A binder for this DUF2255 family protein had to cover aromatic side chains set among charged ones. Aromatic rings offer surface for nonpolar packing, but covering them risks stripping water from neighbouring charges without supplying new partners. Every structure and binding outcome here came from prediction, not measurement.

Target sequence: MKGMAKKSEDLLWKLAESDEVDIETRRDAKSPLHRTTIWIVPTEDGIYIRSYKGKKGRWYQEAIANPHVTIRVGRRKGAARAEPEHSPLVIRAVNAAYRKKYGERWPEETKEMFKRSILPTTLRLTPA

Starting minibinder, 64 residues: SRRREKRRLRRVVREAERAIRRGELTSIFAQFLLLKQLRIARRLYGRGGSRVERRIERLLDEVD

Predicted starting complex, target first:
Amino acid sequence: MKGMAKKSEDLLWKLAESDEVDIETRRDAKSPLHRTTIWIVPTEDGIYIRSYKGKKGRWYQEAIANPHVTIRVGRRKGAARAEPEHSPLVIRAVNAAYRKKYGERWPEETKEMFKRSILPTTLRLTPA
Amino acid sequence: SRRREKRRLRRVVREAERAIRRGELTSIFAQFLLLKQLRIARRLYGRGGSRVERRIERLLDEVD
């Protein structure tokens, strides 16, 4: 039992090593799936995503309505739950993670992730 | 000048559209670029004030 949860978590962490991932979302079980390419960052204690369209992003609105999402890199996929993260300490760690992963290669795009309209869209991913 | 900025905006949007059609720009970077150009278009023409704004919005819908 613990080994299966560990393997699911390891898969999500491995998927998060990619620069870009696809997130699959839908508003509920009867709604169509949508796939959106996003950035993803690990911290010491979790895996986090943000909507670069802010709260108007379709995938963000769908994930808020239905937290069961899928993360994909190519043909690999992992089921996850997406839950809001509002802790200022965690937000600061997530900002540092974006700067570490993307900041040198894509400084202007990384700066967009820190805007006041974007920070509140921070979601923590855990294995489903 | 504002006129030079408008020409640059139209050029950047055309080049972005070509790159998207050719698969030369990934969807996330296309979205970053188009959102920047949308802000510029709205500043230069006012919200809802230009065809280039509508073109940018259509491209954003296409790339998710």
């Amino acid at each position: 039992m613990k080994g299966m949860a560990k393997k699911s978590e390891d898969l999500l962490w491995k998927l998060a090593e990619s620069d870009e991932v696809d997130i699959e979302t839908r508003r509920d079980a009867k709604s169509p799936l949508h796939r959106t390419t996003i950035w993803i960052v690990p911290t010491e204690d979790g895996i986090y995503i943000r909507s670069y369209k802010g709260k108007k992003g379709r995938w963000y609105q769908e994930a808020i309505a239905n937290p069961h999402v899928t993360i994909r890199v190519g043909r690999r996929k992992g089921a996850a739950r997406a839950e809001p993260e509002h802790s200022p300490l965690v937000i600061r760690a997530v900002n540092a993670a974006y700067r570490k992963k993307y900041g040198e290669r894509w400084p202007e795009e990384t700066k967009e992730m820190f805007k006041r309209s974007i920070l509140p869209t921070t979601l923590r991913l855990t294995p489903a | 000048s504002r006129r030079r900025e408008k020409r640059r905006l139209r050029r950047v949007v055309r080049e972005a559209e070509r790159a998207i059609r050719r698969g030369e720009l990934t969807s996330i970077f296309a979205q970053f670029l188009l959102l920047k150009q949308l802000r510029i278009a709205r500043r230069l023409y006012g919200r809802g004030g230009s065809r280039v704004e509508r073109r940018i919005e259509r491209l954003l819908d296409e790339v998710d």

The binder's second helix made most of the initial contacts. Its Ile28, Gln31, Phe32 and Leu35 gathered around target Tyr52, while its Ile28, Phe29 and Phe32 met target Trp39. Binder Lys36 and Arg39 formed salt bridges with target Glu108 and Glu112, respectively. Each mutant was made from the best design so far.

## Mutant 1: Leu60Trp and Asp64Glu

Judged against the starting design, Leu60Trp with Asp64Glu conferred improved predicted binding. In the binder's third helix, leucine had only grazed target Lys53, whereas tryptophan lay against both Tyr52 and Lys53. At the binder's terminus, glutamate turned a marginal contact into packing against target Gly57 and Arg58, with hydrogen bonds to the latter. Binder Phe29 lost contact with target Trp39. Greater reach plausibly helped at either edited position, and both edits were carried forward.

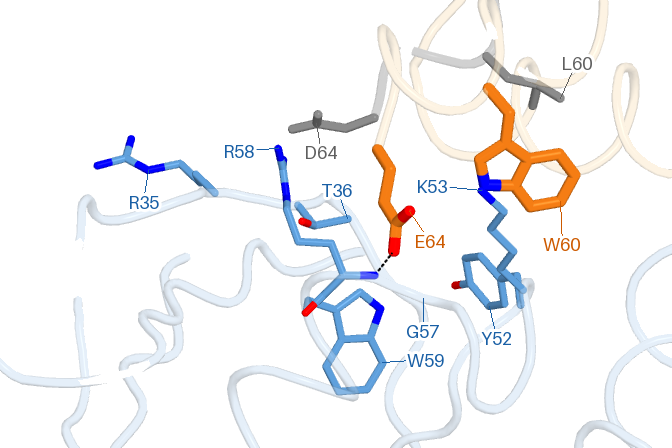
Leu60Trp and Asp64Glu near target Tyr52, Lys53, Gly57 and Arg58, with old side chains gray, new ones orange and target residues blue. These views use one predicted model apiece and draw its polar contacts as dashes; the description keeps to bonds found in a majority of the models.

## Mutant 2: Asp61Glu

Under Asp61Glu, the modelled interface became weaker. The aspartate, in the binder's third helix, had formed a salt bridge with target Lys53. Glutamate kept the charge and added a methylene, but it could not be placed reliably, leaving the cause unclear. Aspartate was retained.

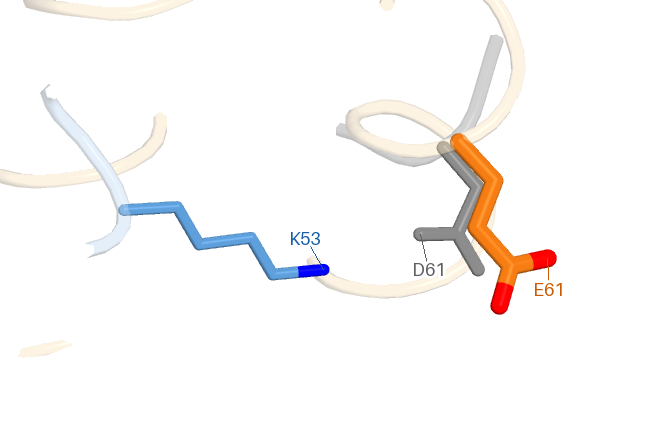
Asp61Glu beside target Lys53.

## Mutant 3: Ile28Trp

Where Ile28Trp was made, predicted affinity fell sharply. Binder Ile28 had nestled among target Glu20, Ile38, Trp39 and Tyr52. No dependable pose emerged for tryptophan, so crowding by its large ring was only a possible explanation. The edit was discarded.

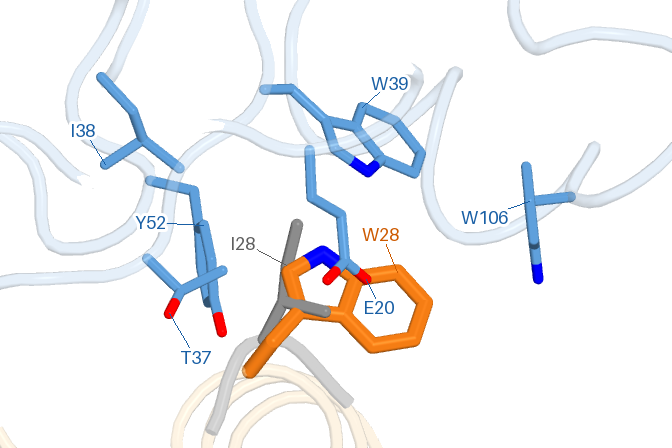
Ile28Trp among target Glu20, Ile38, Trp39 and Tyr52.

## Mutant 4: Gln31Leu

The computed outcome of Gln31Leu for engagement of the target was an improvement. Glutamine had rested on target Tyr52; leucine reached Lys53 as well, probably suiting the ring and the lysine's hydrocarbon stem better than an amide did. The backbones of binder Trp60 and Val63 gained hydrogen bonds to target Lys53, and binder Ser27 gained one to the target Thr37 backbone, although binder Ile28 left target Glu20. Leucine was kept.

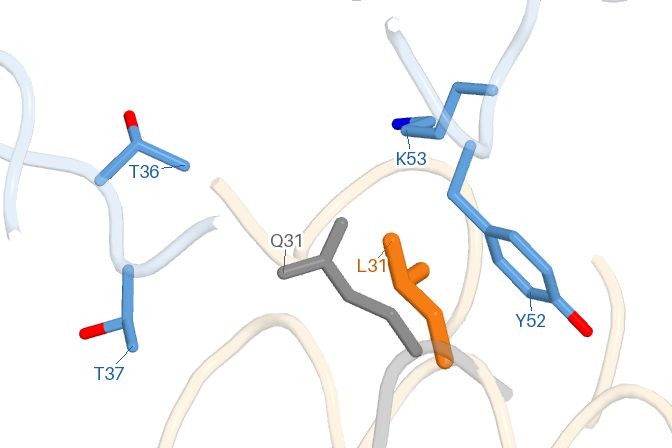
Gln31Leu with target Thr36, Thr37, Tyr52 and Lys53.

## Mutant 5: Leu31Tyr

Relative to the best design so far, Leu31Tyr conferred diminished predicted binding. Tyrosine maintained the packing against target Tyr52 and Lys53 and added a hydrogen bond to the Tyr52 backbone. However, binder Phe32, Leu35 and Trp60 all lost their packing on that target residue, suggesting that the larger side chain displaced its neighbours. Leucine stayed.

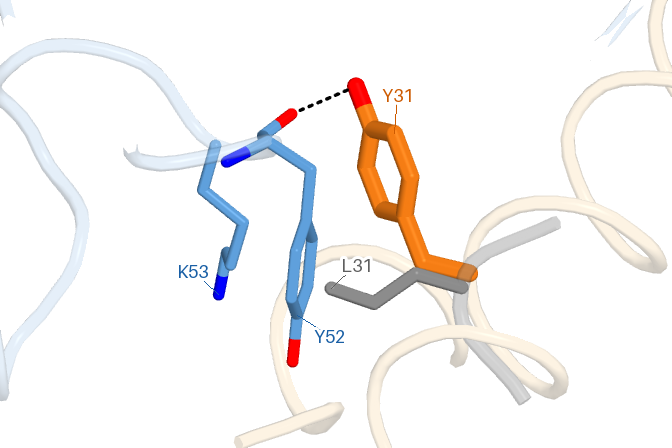
Leu31Tyr beside target Tyr52 and Lys53.

## Mutant 6: Phe29Gln and Val63Tyr

Under Phe29Gln and Val63Tyr, the predicted interface became much weaker. Binder Phe29 had touched target Glu20 and Trp106, and the backbone of binder Val63 had hydrogen-bonded to target Lys53. Neither replacement was positioned with confidence, so the loss went unexplained. Both were dropped.

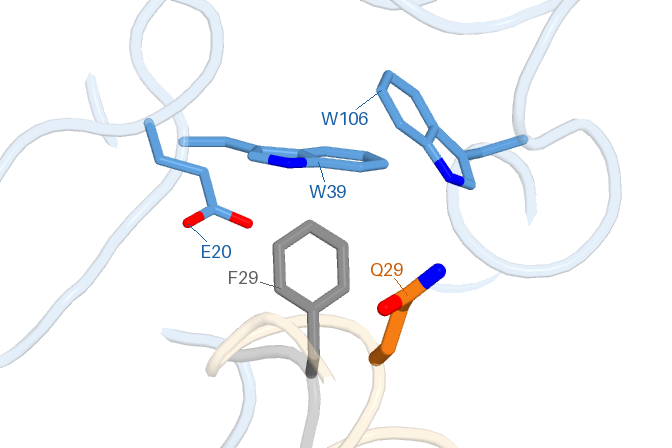
Phe29Gln near target Glu20, Trp39 and Trp106.

## Mutant 7: Leu35Asn

With Leu35Asn, the binder's expected affinity climbed steeply. Leucine had lain against target Tyr52 and Glu112, whereas asparagine hydrogen-bonded to Tyr52. A close approach between the positive charges of binder Arg39 and target Lys115 also disappeared. This border between a ring and a carboxylate apparently suited a small polar group better than a hydrocarbon, and asparagine was adopted.

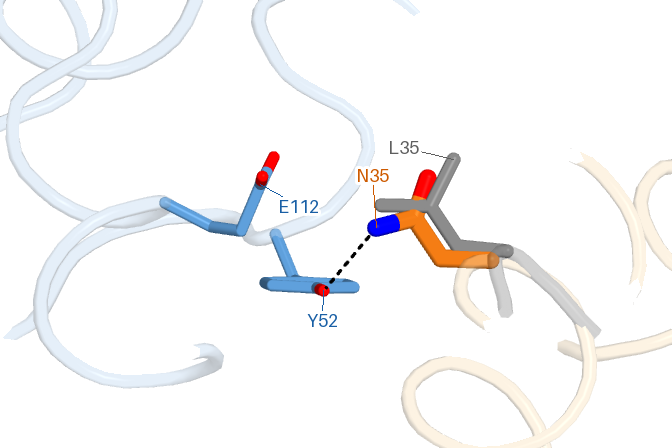
Leu35Asn with target Tyr52 and Glu112.

## Mutant 8: Phe32Ile and Glu64Arg

The outcome of Phe32Ile with Glu64Arg was a large loss in modelled engagement. Isoleucine met the same target residues as phenylalanine: Trp39, Tyr52, Trp106 and Glu109. Arginine at the binder's terminus lost the backbone hydrogen bond to target Arg58 and brought a like charge beside it. Repulsion was a plausible cause, but could not be separated from removal of the aromatic ring. Neither edit was kept.

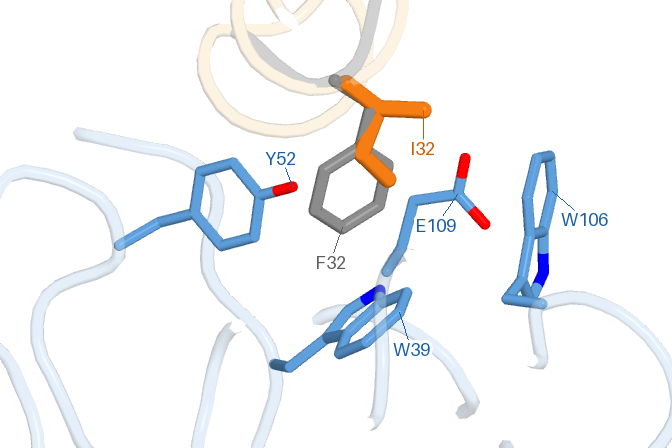
Phe32Ile among target Trp39, Tyr52, Trp106 and Glu109.

## Mutant 9: Phe29Asn and Trp60Tyr

Judged against the best design so far, Phe29Asn with Trp60Tyr diminished computed binding. Asparagine exchanged packing against target Glu20 and Trp106 for a hydrogen bond to Glu20, and binder Phe32 also parted from target Trp106. Tyrosine preserved the tryptophan's contacts with a smaller ring. Reduced nonpolar burial at either site may have mattered, and both edits were set aside.

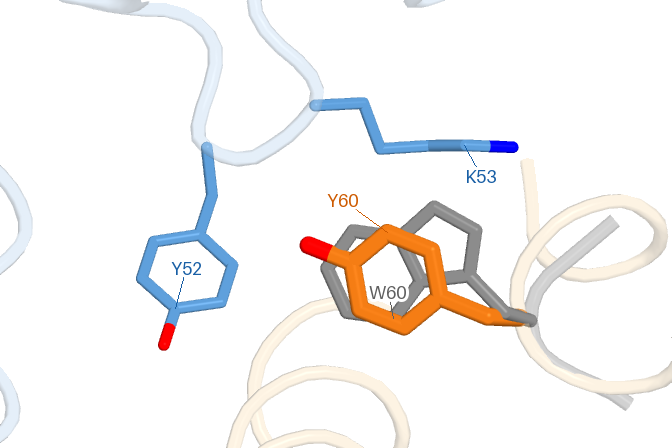
Trp60Tyr beside target Tyr52 and Lys53.

## Mutant 10: Ser27Ala and Phe29Arg

Under Ser27Ala and Phe29Arg, the modelled interface became stronger. Alanine gave up serine's hydrogen bond to the target Thr37 backbone and scarcely met the surface. Arginine still lay against target Trp106 but added a salt bridge to target Glu20, which binder Ile28 also touched again. A long cationic side chain seemed suited to both an acid and a ring, though its effect was not isolated. Both edits were carried forward.

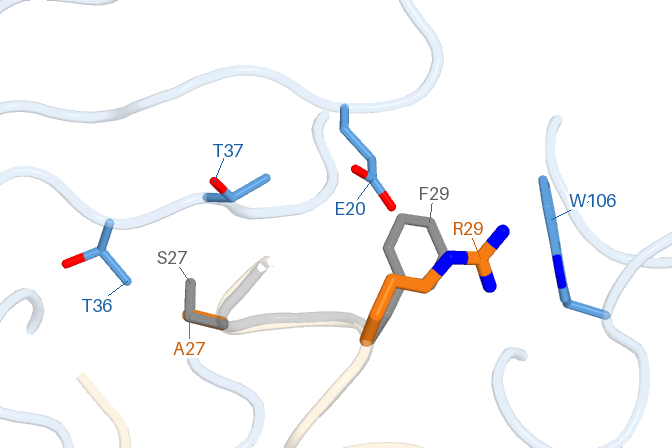
Ser27Ala and Phe29Arg with target Glu20, Thr36, Thr37 and Trp106.

## Mutant 11: Ala27Gln

Where Ala27Gln was made, predicted affinity slipped. Glutamine packed against target Thr36, which alanine had only brushed. However, neighbouring binder Ile28 gained target Ile38 at the cost of its packing on target Tyr52 and a backbone-to-backbone hydrogen bond with target Thr37. The extra bulk may have shifted the start of the helix. Alanine remained.

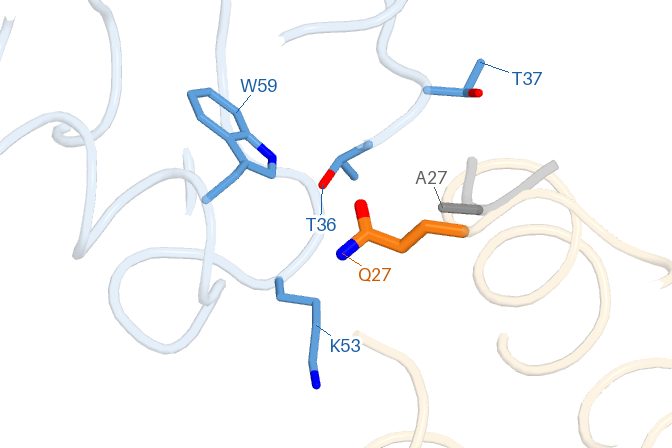
Ala27Gln near target Thr36 and Thr37.

## Mutant 12: Thr26Tyr and Trp60Tyr

For Thr26Tyr with Trp60Tyr, the computed outcome was a large loss of engagement. Binder Thr26, in the loop before the second helix, had rested on target Thr37, which its replacement hardly reached. Binder Tyr60 traded packing on target Tyr52 for a hydrogen bond to its backbone. Binder Ile28 also lost its backbone hydrogen bond and its packing against target Glu20 and Tyr52, suggesting a poorly seated helix. The pair was discarded.

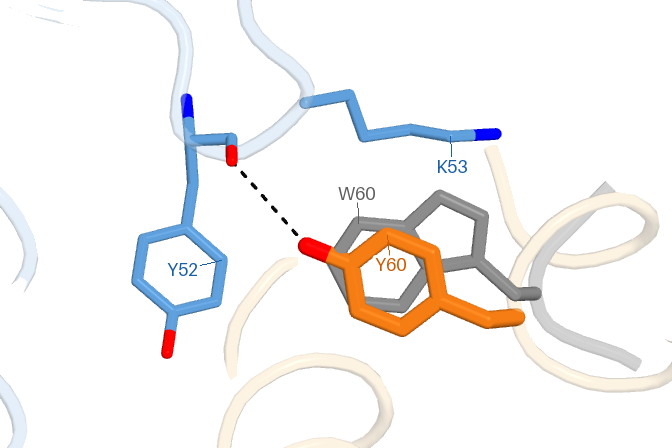
Trp60Tyr with target Tyr52 and Lys53.

## Mutant 13: Arg29Asn and Val63His

Compared with the best design so far, Arg29Asn with Val63His conferred greatly diminished predicted binding. The short, neutral asparagine lost the salt bridge to target Glu20 and most contact with target Trp106. Histidine made no lasting contact where the valine backbone had bonded to target Lys53. A new salt bridge from binder Glu64 to that lysine apparently could not compensate, and neither edit was retained.

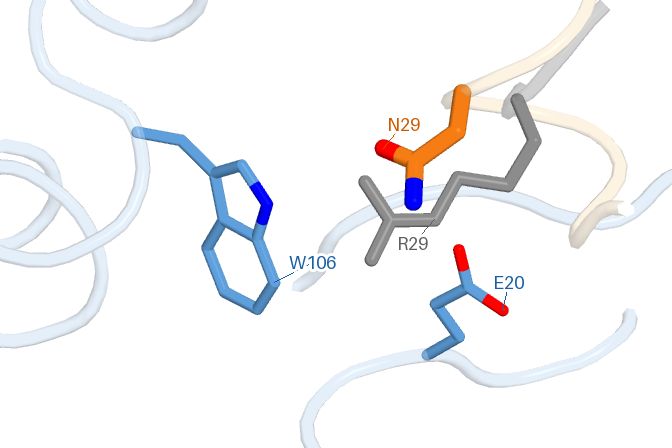
Arg29Asn near target Glu20 and Trp106.

## Mutant 14: Glu64Thr

Under Glu64Thr, the computed interface became far weaker. The binder's terminal glutamate had packed against target Thr36 and Lys53 and hydrogen-bonded with target Arg58. Threonine's shorter, uncharged side chain may have been inadequate, but there was no trustworthy pose to confirm this. Glutamate stayed.

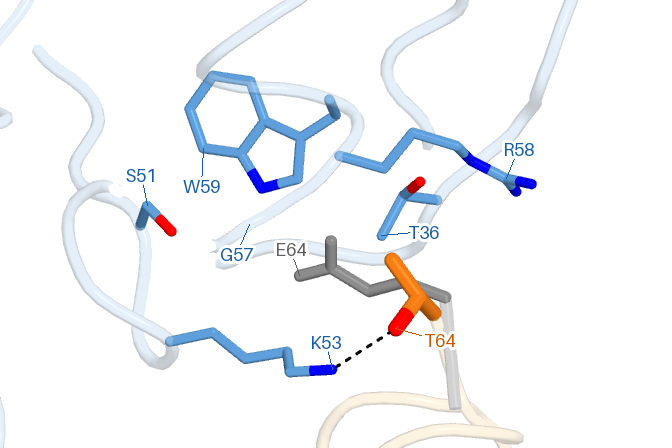
Glu64Thr among target Thr36, Lys53 and Arg58.

## Mutant 15: Ile28Pro and Leu31Ala

With Ile28Pro and Leu31Ala, expected affinity dropped steeply. Proline, which has no backbone amide hydrogen, lost the hydrogen bond to target Thr37 and the packing against target Glu20 and Thr37. Alanine still touched target Tyr52 but fell short of Lys53. The salt bridge from binder Arg29 to target Glu20 also broke. Either edit could have contributed, and both were rejected.

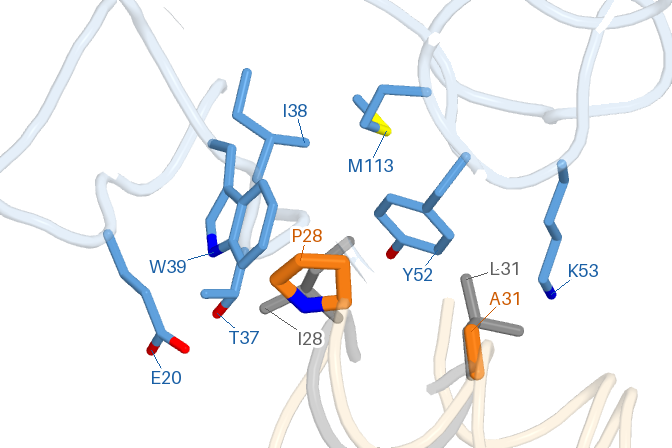
Ile28Pro and Leu31Ala with target Glu20, Thr37, Trp39, Tyr52 and Lys53.

## Mutant 16: Thr26Gln and Leu31Phe

The predicted outcome of Thr26Gln with Leu31Phe was a large loss of engagement. Glutamine did not sustain threonine's contact with target Thr37, and binder Ile28 lost its backbone hydrogen bond there. Phenylalanine kept leucine's partners, but binder Asn35 separated from target Tyr52, again hinting that a ring at binder position 31 crowded its neighbours. The edits, whose effects could not be distinguished, were dropped.

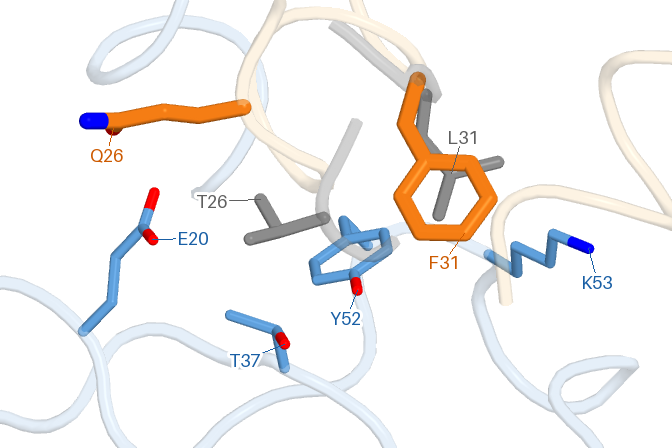
Thr26Gln and Leu31Phe near target Glu20, Thr37, Tyr52 and Lys53.

## Mutant 17: Trp60Leu and Glu64Asp

Judged against the best design so far, Trp60Leu with Glu64Asp conferred much poorer modelled binding. Both restored starting residues. Leucine kept the backbone hydrogen bond to target Lys53 but lost the packing against target Tyr52 and Lys53. Aspartate hydrogen-bonded to target Thr36 and the Arg58 backbone, without glutamate's packing. Hydrogen bonds alone seemed insufficient here, and the larger pair was retained.

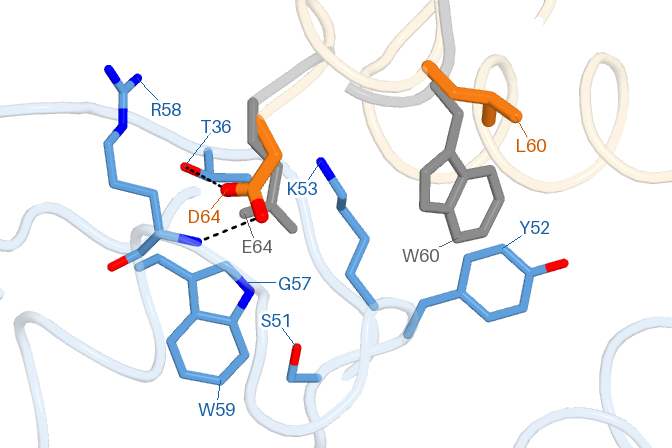
Trp60Leu and Glu64Asp with target Thr36, Tyr52, Lys53 and Arg58.

## Mutant 18: Arg29Pro

Under Arg29Pro, the predicted interface became much weaker. Proline still touched target Trp106 but could not form the salt bridge to target Glu20. The backbones of binder Ala27 and Ile28 bonded to that glutamate instead, while target Thr37 lost its packing with binder Thr26 and its hydrogen bond with binder Ile28. Both the missing charge and a repositioned backbone probably mattered. Arginine was kept.

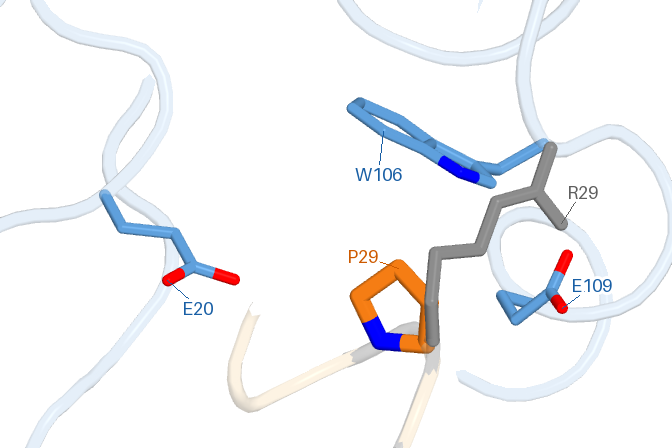
Arg29Pro near target Glu20, Trp106 and Glu109, with the old binder superimposed on the new pose.

## The final design and the target's preferences

Mutant 10 was the best overall, combining Ser27Ala, Phe29Arg, Gln31Leu, Leu35Asn, Leu60Trp and Asp64Glu. Its interface was modelled with confidence, and its predicted binding far exceeded that of the starting design.

Final sequence: SRRREKRRLRRVVREAERAIRRGELTAIRALFLLNKQLRIARRLYGRGGSRVERRIERLWDEVE

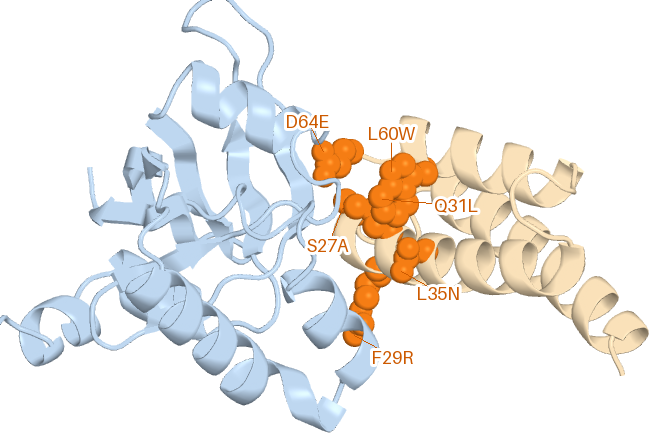
The final complex, with the target pale blue, the binder pale orange and side chains that differ from the start as orange spheres.

The predictions favored a binder that surrounded target Tyr52 and covered target Trp39 without crowding. On the binder, this meant aliphatic side chains at Ile28 and Leu31, a small hydrogen-bonding amide at Asn35, and aromatic rings at Phe32 and Trp60, although those rings were tested only in paired edits. At the margins, they favored binder Arg29 spanning target Glu20 and Trp106, aspartate at binder position 61, and a long acidic side chain at binder position 64 near target Arg58. Compact residues at binder positions 26 and 27 accompanied the backbone hydrogen bond from binder Ile28 to target Thr37, while the backbones of binder Trp60 and Val63 held target Lys53.

The predictions disfavored glutamine at binder position 27, tryptophan at 28, rings at 31, proline near the start of the second helix and threonine at 64. With less certainty, because the edits came in pairs, they also disfavored larger residues at 26 and 63, smaller ones at 60 and a positive charge beside target Arg58. A new hydrogen bond seldom repaid the loss of packing around target Tyr52.